The target, a response regulatory domain-containing protein from Fusobacteriota: MKKILIIDDDDNIRRLLKSTLAGIAEVYEADFGKLGFNIFREESPDMILLDIMLPDTSGVELLQKIRDEDMDVKVVMITAYETIKSVIEIMNLKISGYITKPFIVRDVRQKISKLLES

The starting design, a 75-residue minibinder: MDKEKIERLARMLKRAVKDKLFENEEAVKEFKRLIAEVLGSDDEKYRKAAAELYIKFLYLFYKRQGKEALKKFLQ

The site had a greasy side and a more polar side. The target's helices presented Val60, Ile84, Val87, Ile90 and Met91, near the polar Glu61, Gln64 and Thr83. Its loops supplied Asp9, Tyr81 and a stretch from Ile52 to Ser58 with exposed backbone.

The binder's third helix lay across both sides. Its Lys48, Ala51, Glu52, Tyr54, Ile55 and Leu58 faced the target's helices, while its Tyr59, Tyr62 and Lys63 faced the loop. From its fourth helix, Leu70 and Leu74 rested against the target's Tyr81.

All structures and binding outcomes here were predicted by a model, and none was measured in an assay. Each mutant carried edits to the binder and was compared with the working design, the best one up to that point.

The first mutant changed Glu52 to Gln and Leu58 to Met, and it ranked lower. The binder's Glu52 had hydrogen-bonded to the target's Gln64 and leaned on its Met91, whereas the glutamine lost the bond and only grazed Met91. Methionine met the target's Ile84 just as leucine had. The lost contacts may explain the drop, though the two edits were not tested separately.

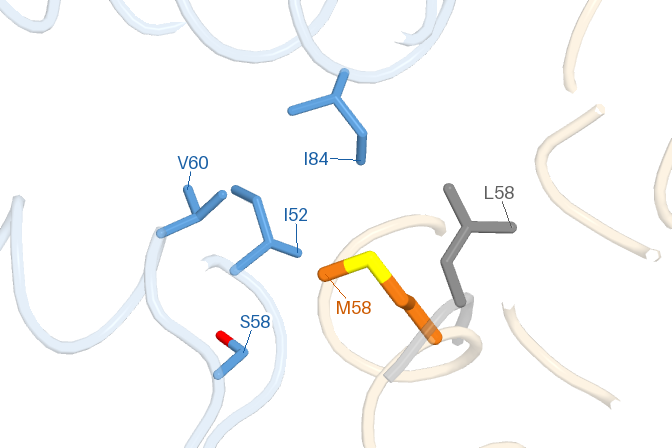
Leu58 to Met near the target's Val60 and Ile84, with the old side chain in gray, the new one in orange and target residues in blue. The close-ups each come from a single predicted structure, whose polar contacts are dashed; the discussion ignores those that don't recur across predictions.

Combining Ala51 to Glu, Glu52 to Tyr, Tyr59 to Lys and Leu74 to Glu was predicted to weaken binding greatly. The model could not place this binder reliably. Ala51 had sat against the target's Ile90 and Met91, and Leu74 against its Tyr81, so the glutamates put charge where the partners were greasy. Tyr59, which had hydrogen-bonded to the target's loop backbone, was gone too.

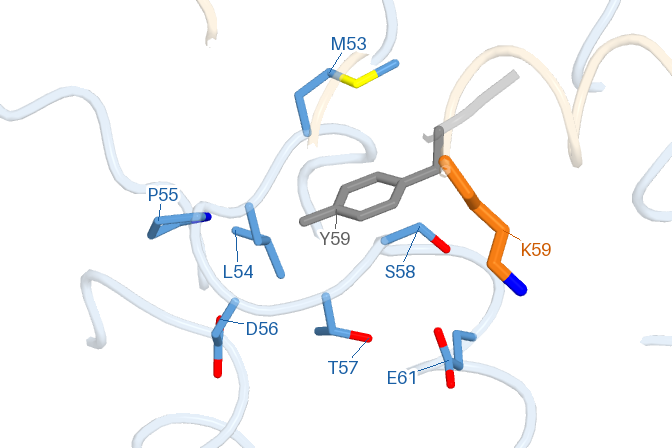
Tyr59 to Lys beside the target's loop from Met53 to Ser58.

With Glu52 to Ser, Tyr54 to Ile, Lys56 to Asn and Lys67 to Val, predicted affinity was far lower. No convincing complex emerged. The binder's two lysines had hardly reached the target, so the likelier losses were the Tyr54 ring on the target's Val87 and the Glu52 contacts with its Gln64 and Met91.

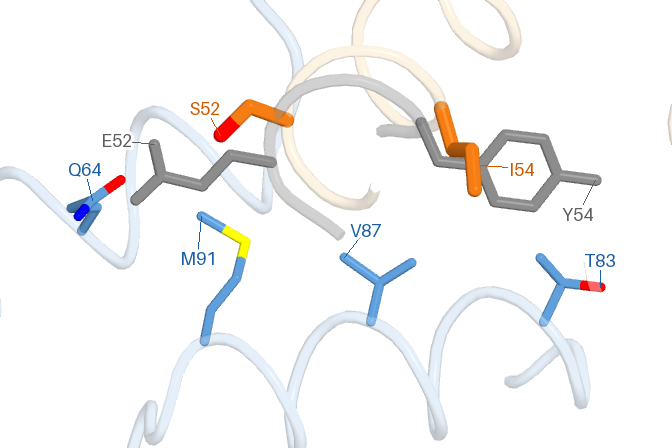
Glu52 to Ser and Tyr54 to Ile, facing the target's Gln64, Thr83, Val87 and Met91.

A mutant carrying Lys48 to Leu, Ala51 to Ser, Glu52 to Arg and Tyr62 to Leu ranked much lower. Its position on the target was uncertain. The first three edits all altered residues around the target's Met91, and the other removed a ring from its Met53. A serine hydroxyl may be a poor match for the greasy spot that Ala51 had filled.

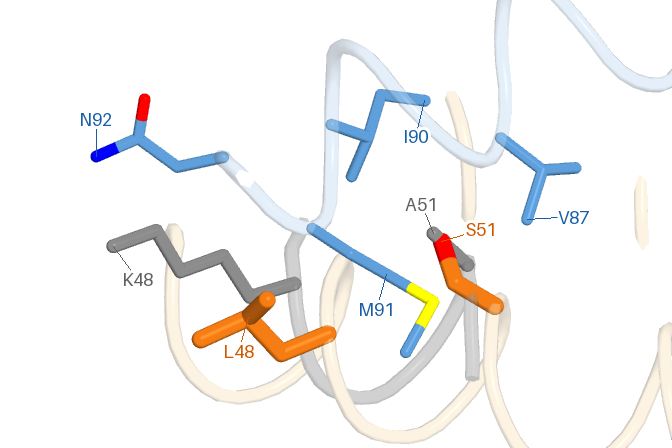
Ala51 to Ser and Lys48 to Leu near the target's Val87, Ile90 and Met91.

Together, Tyr54 to Ser, Ile55 to Leu, Tyr59 to Ile and Tyr62 to Phe were expected to hurt badly. There was no trustworthy structure to inspect. Serine offered little to cover the target's Val87, and leucine reshaped the side chain lying among its Val60, Ile84 and Val87. Isoleucine at binder position 59 also had no hydroxyl to offer the loop.

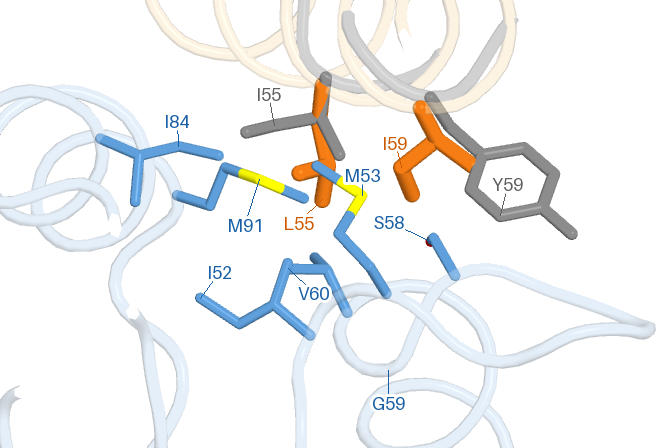
Tyr59 to Ile and Ile55 to Leu, laid onto the earlier design's pose, near the target's Met53, Ser58, Val60 and Ile84.

The next mutant took Arg47 to Phe, Lys48 to Glu, Glu52 to Leu and Tyr59 to Thr, and predicted affinity fell sharply. The binder found no settled placement. The edits touched both the end facing the target's Ile90 and Met91 and the part facing its loop, so none could be singled out. The working design was still the starting sequence.

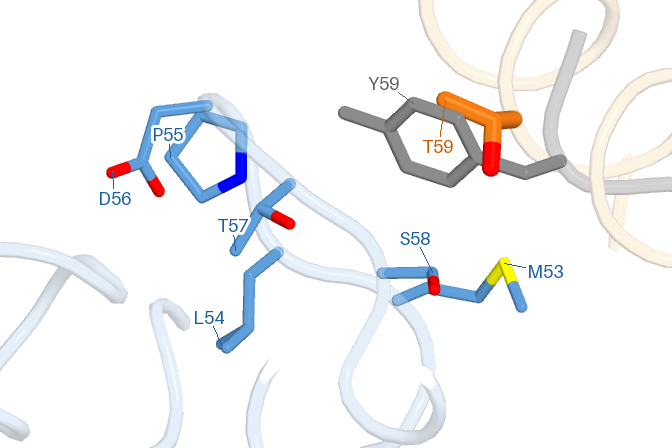
Tyr59 to Thr alongside the target's Leu54, Pro55, Thr57 and Ser58.

Pairing Tyr59 to Thr with Lys63 to Gln was predicted to strengthen binding. Tyr59 had hydrogen-bonded to the backbone of the target's Leu54, Pro55 and Thr57. The shorter threonine sat against Thr57 and bonded to the backbone of Ser58, while the binder's Gln63 gave up the lysine's bond to Pro55.

The whole binder shifted. Its Tyr54 gained a hydrogen bond to the target's Thr83, its Arg47 reached Ile90 and its Ala51 reached Val87. In exchange, its Ile55 and Leu58 eased off the target's Ile84, and its Leu70 left Tyr81. A smaller residue at position 59 may have let the helix settle differently. Both edits entered the working design.

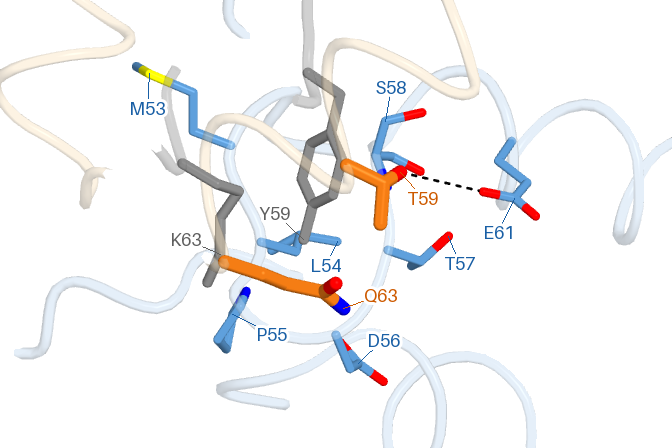
Tyr59 to Thr and Lys63 to Gln along the target's loop from Met53 to Ser58.

Changing Lys48 to Thr, Leu58 to Phe, Tyr62 to Leu and Lys71 to Gln gave a mutant that ranked lower. Phenylalanine spread over the target's Ile52, Met53, Ser58 and Ile84. However, Leu62 could not keep the hydrogen bond that the binder's Tyr62 had formed with the target's Asp9. The binder's Thr59 also traded its hold on Thr57 and the Ser58 backbone for other contacts with Ser58 and Glu61. The added bulk may have disturbed the fit at the loop.

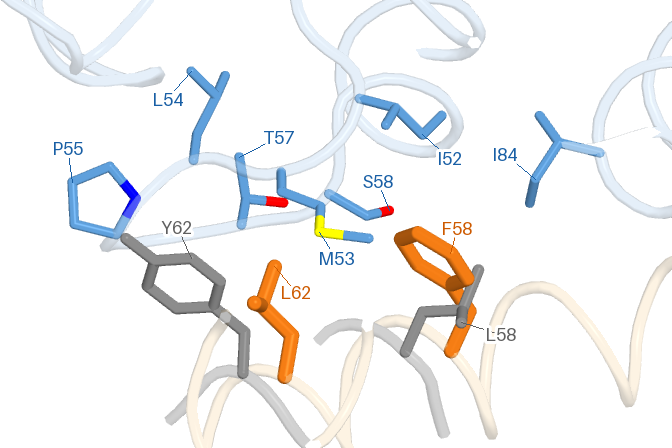
Tyr62 to Leu and Leu58 to Phe near the target's Ile52, Met53, Ser58 and Ile84.

Phe22 to Leu with Tyr62 to Val raised the predicted affinity. Position 22 had no lasting contact with the target in either form. Valine gave up the tyrosine's contacts with the target's Asp9, Met53, Leu54 and Pro55, and rested on Thr57 instead. Meanwhile the binder's Thr59 gained hydrogen bonds to the target's Thr57 and Ser58, and came against Glu61. A compact neighbor plausibly let the threonine sit more snugly. Both edits were carried forward.

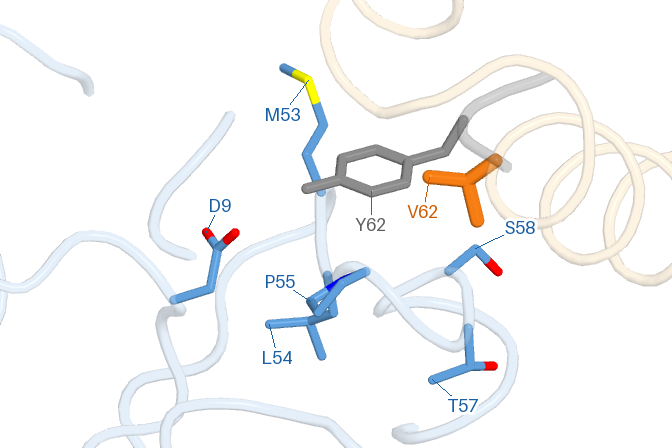
Tyr62 to Val near the target's Asp9, Met53, Pro55 and Thr57.

For Tyr54 to Trp with Lys71 to Ile, the ranking dropped a long way. Tryptophan still covered the target's Val87 but lost the tyrosine's contact and hydrogen bond with Thr83. Isoleucine met the target's Met53 as lysine had. Farther along, the binder's Thr59 came away from the target's Thr57 and the Ser58 backbone, suggesting that a poor fit at one spot could unsettle the rest of the helix.

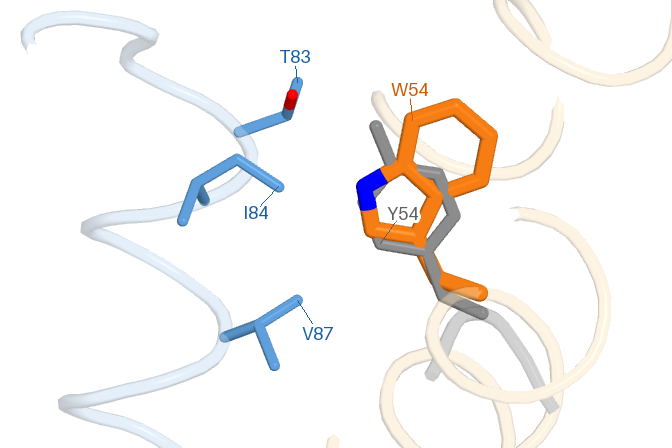
Tyr54 to Trp against the target's Thr83, Ile84 and Val87.

Met1 to Ser, Leu21 to Gly, Tyr46 to Ala and Val62 to Ile left predicted binding about the same. The first three positions lay off the interface. Isoleucine kept valine's contact with the target's Thr57 and added Met53 and Leu54, so this spot seemed to have room for a slightly larger branched residue. The working design stayed as it was.

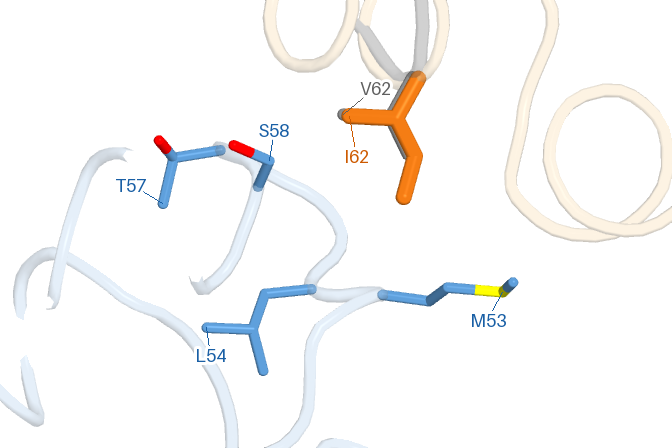
Val62 to Ile beside the target's Met53, Leu54 and Thr57.

The pair Gln63 to Glu and Lys71 to Arg was expected to hurt. Arginine stayed against the target's Met53. The binder's Gln63, however, had been hydrogen-bonding to the backbone of the target's Asp56, which glutamate only brushed. Glutamate lacks the amide's hydrogen-bond donor and brings a negative charge toward an aspartate, a likely reason for the decline. The binder's Thr59 also loosened its grip on the loop.

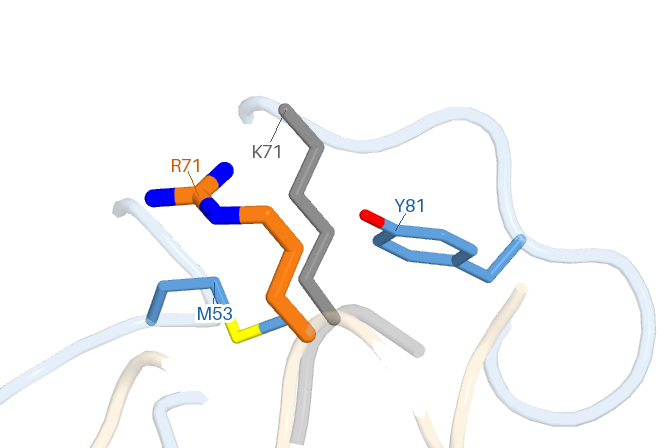
Lys71 to Arg near the target's Met53 and Tyr81.

A mutant with Leu39 to Ile, Gln63 to Glu, Lys67 to Asn and Gln75 to Glu ranked far lower. Glu63 again missed the target's Asp56 backbone, and the binder's Thr59 again lost loop contacts. In addition, the salt bridge from the binder's Lys67 to the target's Asp9 became a neutral hydrogen bond, and Ile39 no longer reached the target's Val87. Each charge edit made the binder more negative, which probably suited this acidic site poorly.

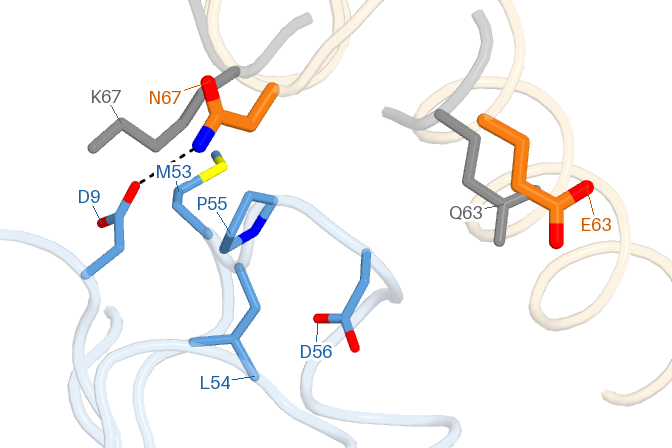
Lys67 to Asn and Gln63 to Glu near the target's Asp9, Met53 and Asp56.

Predicted affinity was much lower for the combination of Tyr54 to His, Ile55 to Asn, Thr59 to Ser and Val62 to Trp. The model could not dock it with any certainty. Asparagine put a polar group where isoleucine had met the target's Val60 and Val87. Serine kept a hydroxyl but lost threonine's methyl, and tryptophan brought a large ring to the spot beside the target's Thr57.

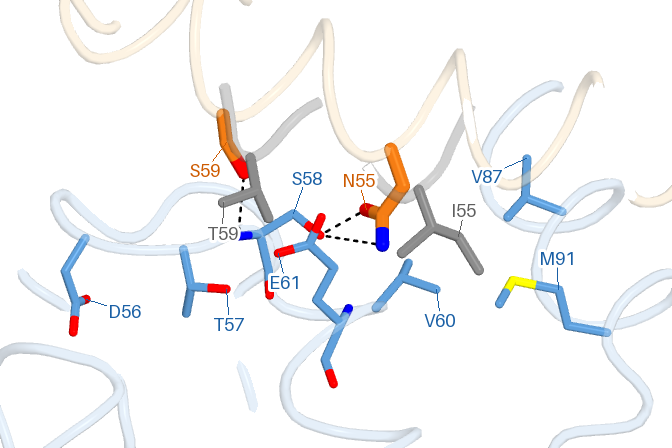
Ile55 to Asn and Thr59 to Ser near the target's Thr57, Ser58, Val60, Glu61 and Val87.

Ala51 to His with Leu74 to Phe was predicted to weaken binding severely. The binder took up a different pose. Alanine had nestled among the target's Val87, Ile90 and Met91, but histidine ended up at its Met53 and Leu54. Binder position 74 moved from the target's Tyr81 and Ile84 to its Val60 and Glu61. The original arrangement probably lacked room for one or both rings.

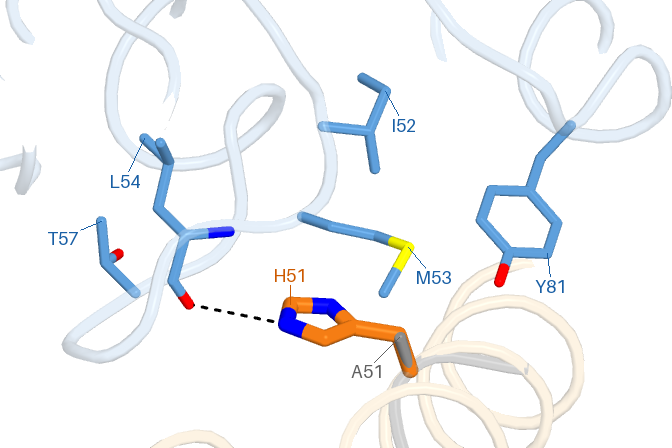
Ala51 to His, with the old binder laid onto the new pose, near the target's Ile52, Met53 and Leu54.

Another mutant joined Ala51 to Tyr with Tyr54 to Leu and ranked far below the working design. It yielded no dependable structure. Tyrosine likely crowded the close approach to the target's Val87, Ile90 and Met91, while leucine could not hydrogen-bond to its Thr83.

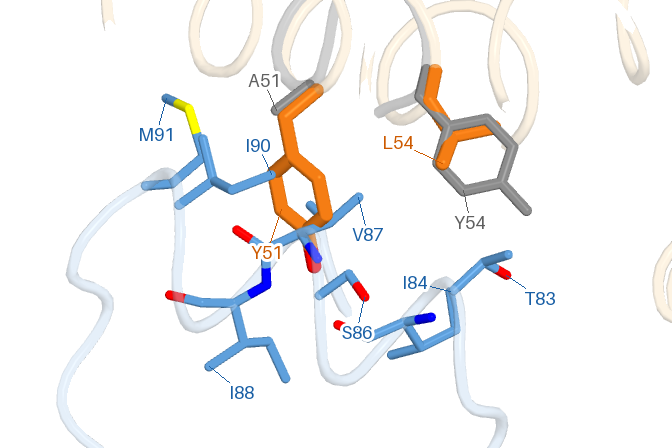
Ala51 to Tyr and Tyr54 to Leu, laid onto the earlier design's pose, near the target's Thr83, Val87, Ile90 and Met91.

Taken together, Ile35 to Ser, Ala36 to Glu, Glu52 to Lys and Lys71 to Arg were expected to help. The contacts did not explain why. Lys52 lay on the target's Met91 and Arg71 on its Met53, like their predecessors. Glu36 skimmed the target's Thr83, and Ser35 stayed off the interface. The binder's Tyr54 even lost its bond to Thr83, and its Ala51 drew back from Val87. All four edits joined the working design.

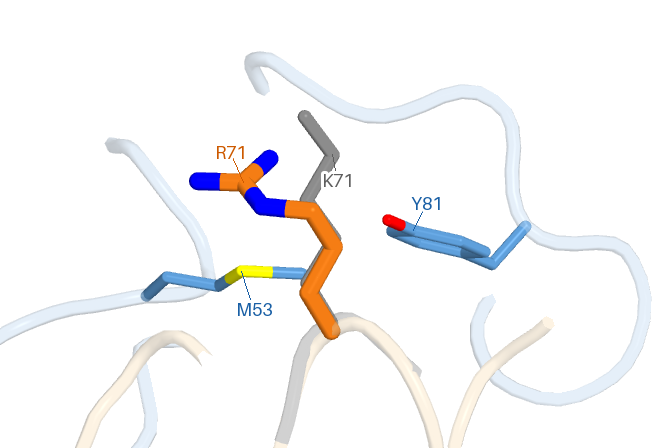
Lys71 to Arg beside the target's Met53 and Tyr81.

Met12 to Ile with Lys14 to Glu made no clear difference to predicted affinity. Both positions lay in the binder's first helix, without steady target contact before or after, and the edits were not kept.

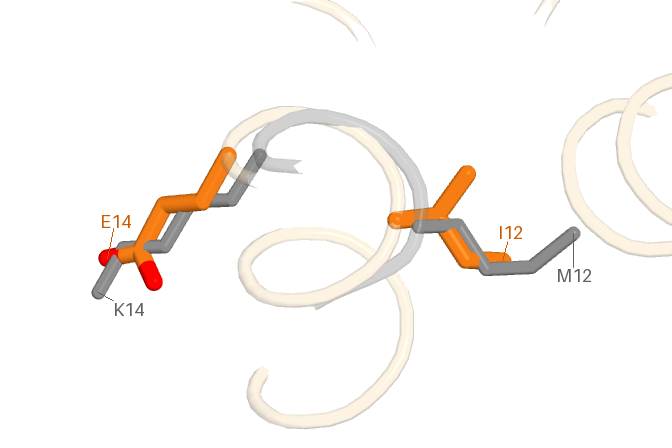
Met12 to Ile and Lys14 to Glu, with no target residue near enough to draw.

The best design carried Phe22 to Leu, Ile35 to Ser, Ala36 to Glu, Glu52 to Lys, Tyr59 to Thr, Tyr62 to Val, Lys63 to Gln and Lys71 to Arg. It ranked far above the start, with a confidently predicted interface.

Its sequence: MDKEKIERLARMLKRAVKDKLLENEEAVKEFKRLSEEVLGSDDEKYRKAAAKLYIKFLTLFVQRQGKEALRKFLQ

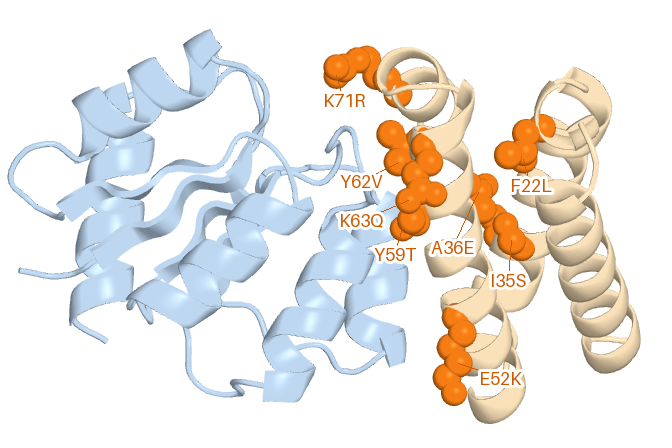
The final complex, with the target in pale blue, the binder in pale orange and side chains that differ from the start as orange spheres.

Because edits always came in groups, the lessons rest on patterns across mutants. Against the target's Val60, Val87, Ile90 and Met91, the predictions favored a tiny Ala51, an aromatic Tyr54 and a greasy Ile55 on the binder. Every mutant that replaced one of these ranked far lower. The binder's Leu39 and Leu74 extended the nonpolar cover, and its Lys52 and Arg71 laid long side chains on the target's methionines.

Along the target's loop, the predictions favored compact, well-placed side chains over the original tyrosines. The binder's Thr59 hydrogen-bonded to the target's Thr57, Ser58 and Glu61, with valine or isoleucine beside it at position 62. Its Gln63 met the target's Asp56 backbone, and its Lys67 paired with the target's Asp9. The changes to avoid, by these predictions, were bulk or polarity at binder position 51, a polar residue at 55, a larger one at 58, an acid at 63 and loss of the positive charge at 67.